# A minibinder against a DnaD domain protein

A phenylalanine on a strand is the only aromatic residue in this binding site on the DnaD domain protein of an Erysipelotrichia bacterium. Around it lie aliphatic side chains, with polar and charged residues nearby. All structures and outcomes here were computed from models of the interface, and none was measured.

Target: MKIYQRRYFDRRSWILENISSLNLNSNEVLILLLIDYFNQYNEALNINTLSKGSNMEKTVVDDTISSLISKGYLVLLTDNEQVIFNIDNIFEAKNEMIENNDIFEIFEAEFGRVLSQKEASTISEWLRIYDYNTIIKALREALIYNKKSINYIDKILAKGFENE

Starting binder, 69 residues: MKELNLEPNPPLIRAFLFLYLFRDDLSDEEFDRAVERVLELLEESNLSDEEKEEVRRVIRRIVKKYYSR

Modelled complex:
Amino acid sequence: MKIYQRRYFDRRSWILENISSLNLNSNEVLILLLIDYFNQYNEALNINTLSKGSNMEKTVVDDTISSLISKGYLVLLTDNEQVIFNIDNIFEAKNEMIENNDIFEIFEAEFGRVLSQKEASTISEWLRIYDYNTIIKALREALIYNKKSINYIDKILAKGFENE
Amino acid sequence: MKELNLEPNPPLIRAFLFLYLFRDDLSDEEFDRAVERVLELLEESNLSDEEKEEVRRVIRRIVKKYYSR
């Protein structure tokens, strides 16, 4: 099971944090969030529920969905002859980058600067101690409080995540 | 769950999306035409026989629900 499929993974906060890096416009963000929400609660997905939920014209909804499919972020699946709108590829784009071990670029992007040698060395040591997703969770928690500090994130990691 | 594998065929995926998303807003004539369009593009596609049959099963369920409303 992928990390973004776990019950406690905050999928919608993740989407909001990554809008720019995934080249999503406002319509696309809103439709992704609605699709994820409707999927979570097994709500019907059709042009009326999406148009009403987004407050967008039906043609704009249709165009937005087409754009998300062309970007590969939205995939149509079938289960027992029923159509499922799956958005998990959006997490794979970022997750695949993470699994390819480019964590330093993620930290640089979020910090808005190049990491110092000391900071990069600290992150390398974290990779020896913690799994990749634990480090990303700690980064995300720090960003919630606007703390772009390796020392702050280190304290989060040392404390641990006990509420999973 | 299985992928429908429509994404590599833009005319097919767009026709399918139109049918699926707008299904409750279409007149019977528009609905029938939308179904026919998807099936036409499906037969012209390079999907395997098994993949085409999976799409047909989904379409038949959509049609059944539409005409039982």

The binder began with its N-terminal loop along the target's V75–D79 strand, its first helix across I47, I65, I69, L76 and F85, and its third helix beside T78–Q82. Each variant made one swap in the parent, the best design up to that point.

## R61S

R61S, in the binder's third helix, scored below the parent. Arginine had hydrogen-bonded to the backbone of target N80 and rested against E81 and Q82. Serine only grazed E81 and was probably too short to reach the rest.

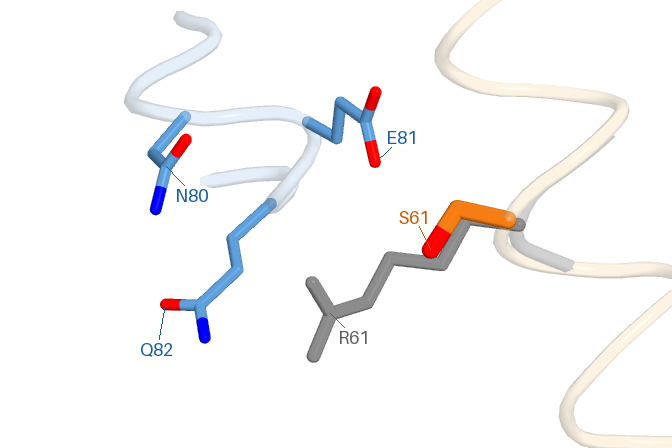
R61S beside target N80, E81 and Q82, with the old side chain gray, the new one orange and target residues blue. Each close-up shows one of several predicted models, with close polar atoms joined by dashes; some don't hold up in repeat predictions, and the text doesn't count them.

## L21E

In the first helix, L21E came out far behind in the prediction. Leucine had contacted target N46, I47, I65 and F85, with a backbone hydrogen bond to I47. The variant could not be placed reliably on the target, plausibly because a charge is costly on such a nonpolar patch.

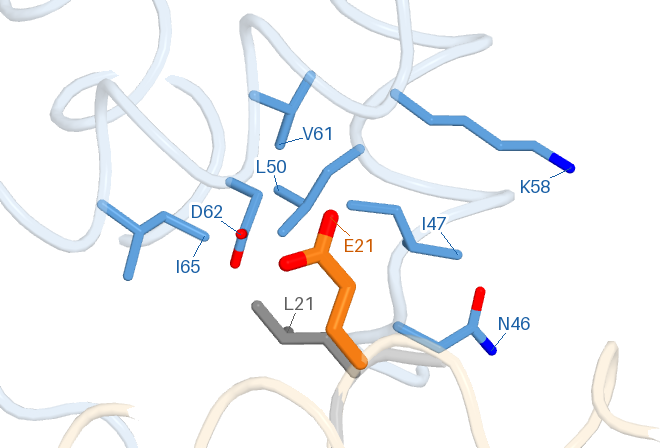
The L21E variant laid onto the parent's pose, near target I47, D62 and I65.

## R57H

The modelled interaction got weaker with R57H in the third helix. Arginine had leaned on target E81, whereas histidine made no lasting contact. A long, positive side chain likely suits this acidic neighbor better.

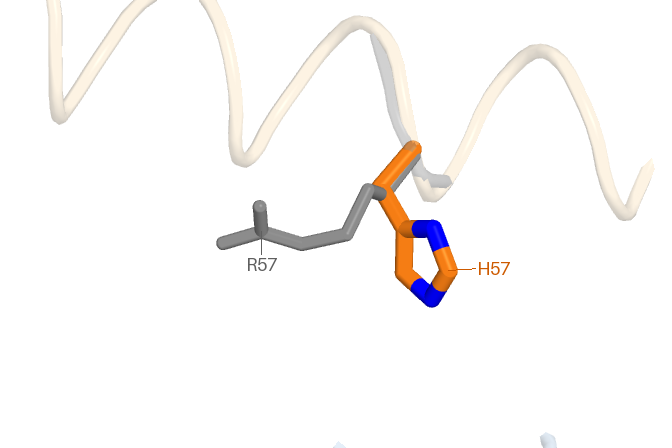
R57H with the old binder laid onto the new pose, and no target residue near enough to draw.

## F22K

F22K, in the first helix, was predicted to destabilize the complex greatly. Phenylalanine had lain against target I47, K58 and D62. Lysine kept I47 and formed a salt bridge with D62, but lost K58. The bridge apparently could not make up for removing the ring and bringing a positive charge near K58.

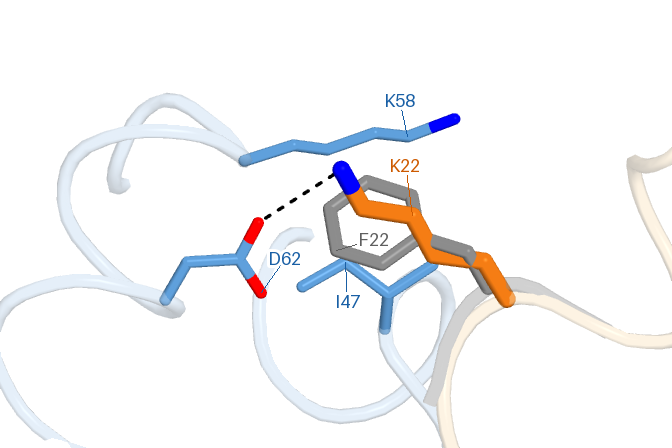
F22K with target I47, K58 and D62.

## E54A

The third-helix swap E54A scored far below the parent. Glutamate had both touched and hydrogen-bonded to target T78, and alanine had no stable contact. Binder R57 and V58 also lost touch with E81, suggesting that a side chain reaching T78 helps seat this helix.

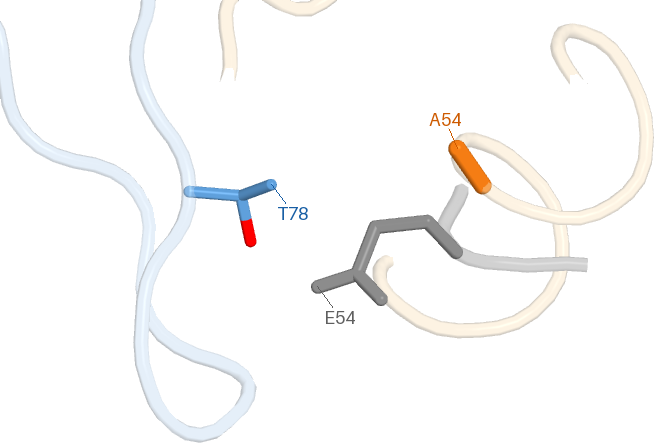
E54A next to target T78.

## L21M

With L21M, the modelled interaction became much weaker. Methionine kept leucine's contacts with target N46, I47, I65 and F85, including the backbone bond, so those contacts leave the drop unexplained. Branched leucine may simply fit better than a flexible, unbranched chain.

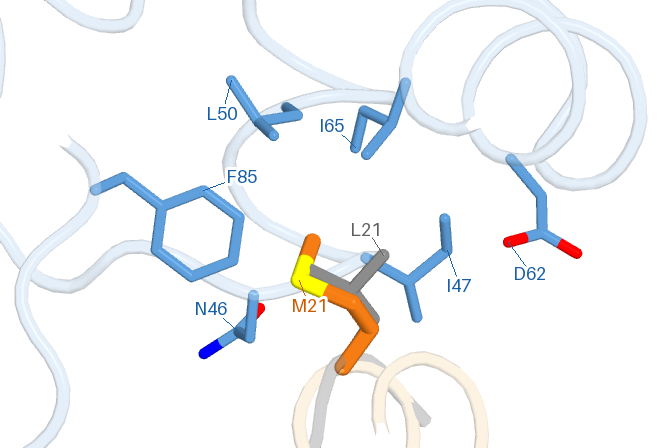
L21M among target N46, I47, I65 and F85.

## L17G

L17G, in the first helix, came out behind in the prediction. Leucine had nestled among target I65, I69, L76 and F85, while glycine only brushed L76 and F85. The binder shifted, gaining a salt bridge from R57 to target E81 but losing the backbone bond from K2 to target T78. Lost nonpolar packing and glycine's poor helix propensity probably both mattered.

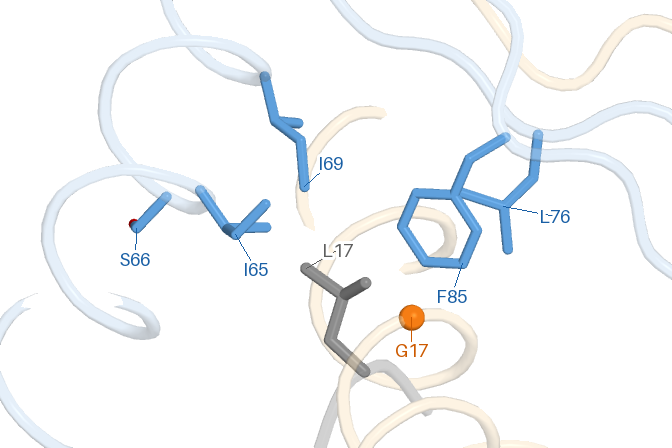
L17G facing target I65, I69, L76 and F85.

## I13F

Also in the first helix, I13F scored below the parent. Isoleucine had spanned target I69 and L76, but phenylalanine met only I69. Binder L21 and F22 lost some contacts too, as though the bulky ring disturbed how the helix sat.

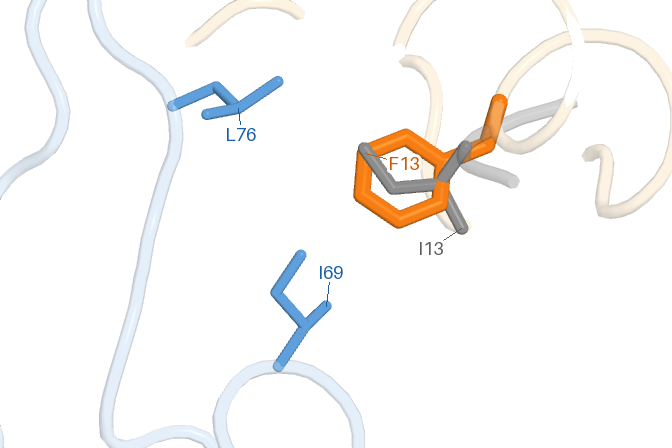
I13F beside target I69 and L76.

## E54Q

E54Q was predicted to destabilize the complex. Glutamine still touched target T78 but lacked glutamate's hydrogen bond, and binder L4 lost its own T78 contact. The amide seems to have given up the bond without adding nonpolar surface in return.

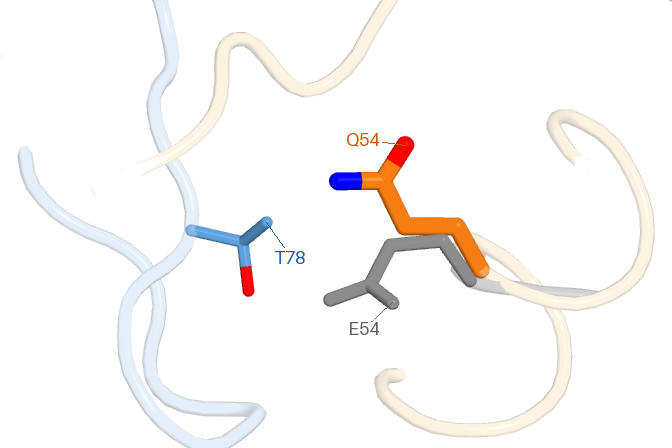
E54Q next to target T78.

## R57Y

The prediction put R57Y far behind the parent. Tyrosine gave up arginine's contact with target E81 and merely skimmed N80, while binder E54 lost its hydrogen bond to T78. As with histidine, a ring appeared to be a poor substitute for a flexible, positive chain.

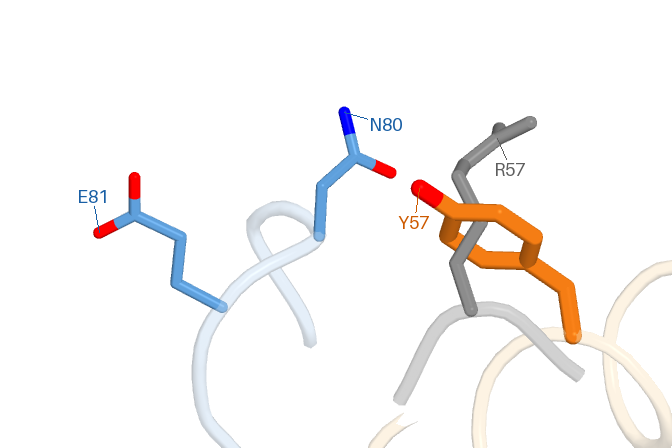
R57Y near target N80 and E81.

## R23H

R23H, in the first helix, made the modelled interaction much weaker. Arginine had been only marginally in contact with target L45 and N46, and histidine held no contact. So small a change at the interface does not account for so large an effect.

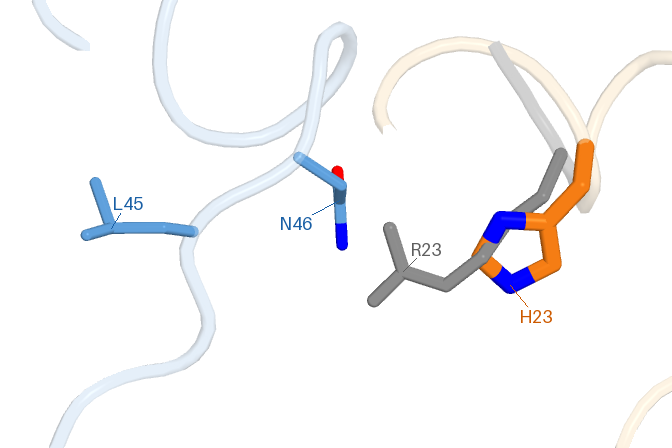
R23H near target L45 and N46.

## I13V

I13V scored below the parent. The shorter valine kept target I69 but lost L76, as the larger phenylalanine had. Isoleucine seems to have had the right size and shape to meet both.

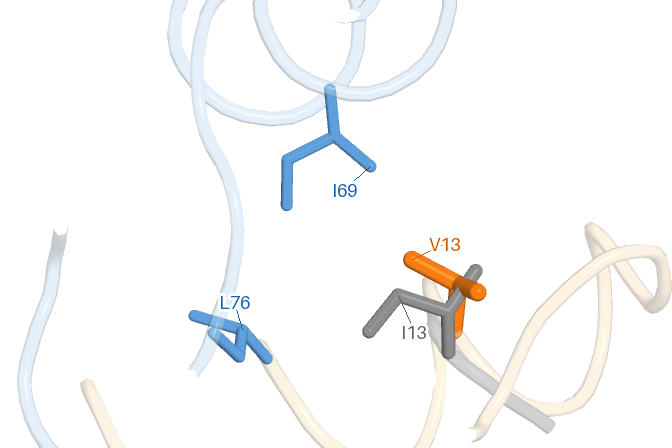
I13V beside target I69 and L76.

## F22Y

F22Y came out ahead in the prediction and became the new parent. The ring stayed against target I47 and D62, and tyrosine added a hydrogen bond to D62, although the K58 contact lapsed, as did binder L21's contact with I65. Unlike lysine, tyrosine engaged the aspartate while keeping aromatic packing, which probably explains the gain.

Binder E7 also now touched target V75 and hydrogen-bonded to the backbone of L76, while binder E54 touched T78 without a hydrogen bond.

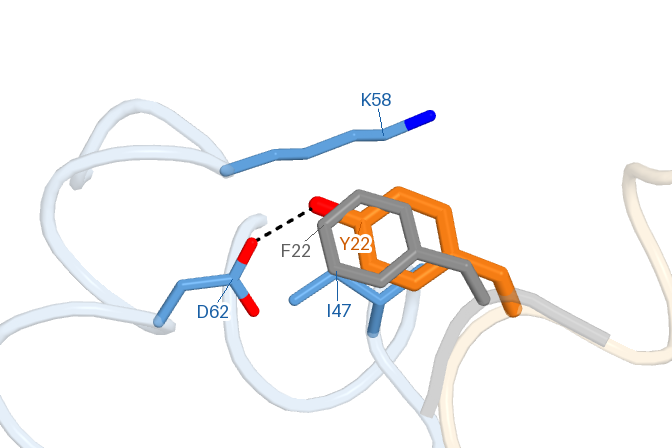
F22Y with target I47, K58 and D62.

## M1Q

At the N-terminus, M1Q scored far below the new parent. Methionine had covered target L77, D79 and I84. Glutamine missed I84, and binder E7 came away from I69, V75 and L76. A nonpolar first residue may help pin the whole loop to the strands.

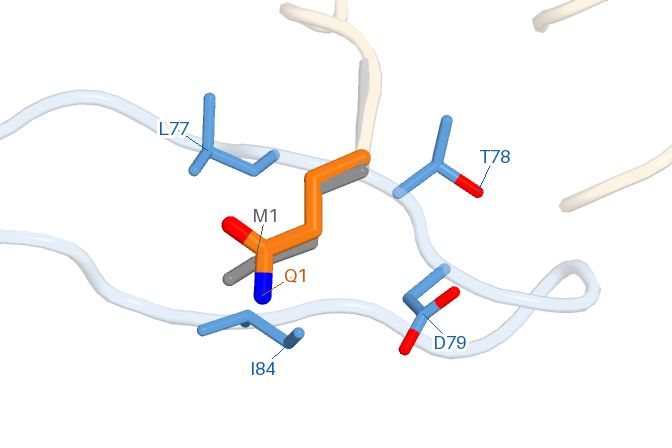
M1Q near target L77, D79 and I84.

## E7S

The modelled interaction weakened with E7S, further along the same loop. Glutamate had rested on target I69 and V75 and hydrogen-bonded to the backbone of L76. Serine kept none of this, presumably for lack of reach.

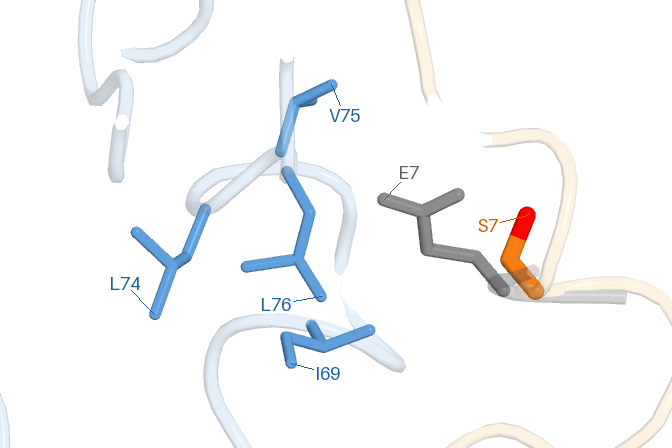
E7S near target I69, V75 and L76.

## E54L

E54L was predicted to stabilize the complex and was kept alongside F22Y. Leucine packed against target T78, as glutamate had. Binder R57 gained a salt bridge with E81, and L4 added contacts with L76 and L77, although E3 lost V75.

Leucine plausibly offered threonine's methyl group more nonpolar surface than alanine or glutamine could, and removing a negative charge may have freed R57. Those earlier swaps also removed the charge, however, so that alone is unlikely to be the reason. They were also made in a parent whose glutamate still had a hydrogen bond to lose.

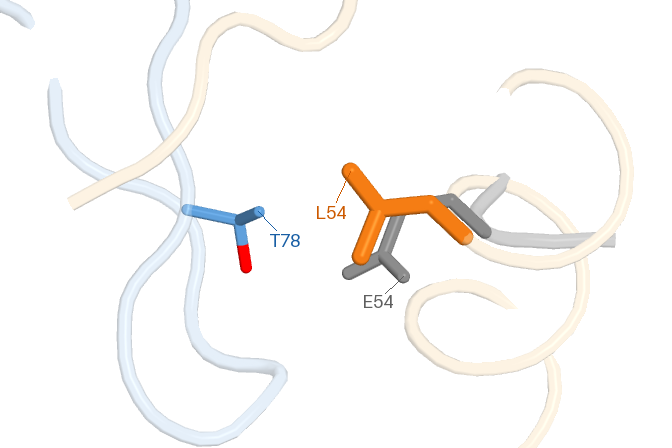
E54L next to target T78.

## The resulting design

The best design carried F22Y and E54L. It scored far above the starting binder, and its interface was predicted with confidence.

Final binder: MKELNLEPNPPLIRAFLFLYLYRDDLSDEEFDRAVERVLELLEESNLSDEEKELVRRVIRRIVKKYYSR

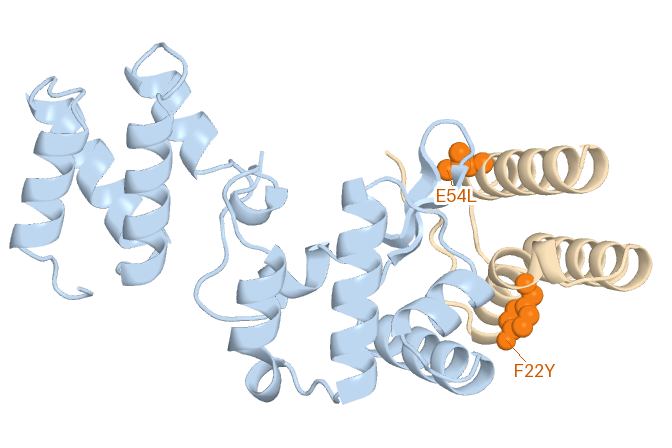
The final complex, with the target pale blue, the binder pale orange and the side chains changed by F22Y and E54L as orange spheres.

## What this target wants from a binder

The predictions favor closely fitted nonpolar side chains on the binder's first helix: I13 across target I69 and L76, L17 among I65, I69, L76 and F85, and L21 against I47 and F85. At binder position 22 they favor a ring that can also donate a hydrogen bond to target D62. Binder F16 and Y20 added packing around target V83, and D25 paired with N48 and K58, but none of these was varied.

In the binder's loop, the models favor nonpolar M1 against target L77 and I84, and E7, which is long enough to reach the L76 backbone. Binder K2 and L4 held the same strand through backbone hydrogen bonds. In the third helix, leucine is favored at 54 against target T78, and arginine at 57 and 61 around E81. Binder R23 also appears worth keeping, for reasons that remain unclear.

The predictions argue against charge at binder positions 21 and 22, a polar residue at 1, rings at 57, and very small residues at 7, 17, 54 and 61. Even conservative swaps at 13 and 21 were disfavored, so this site appears to need the right shape as well as hydrophobicity.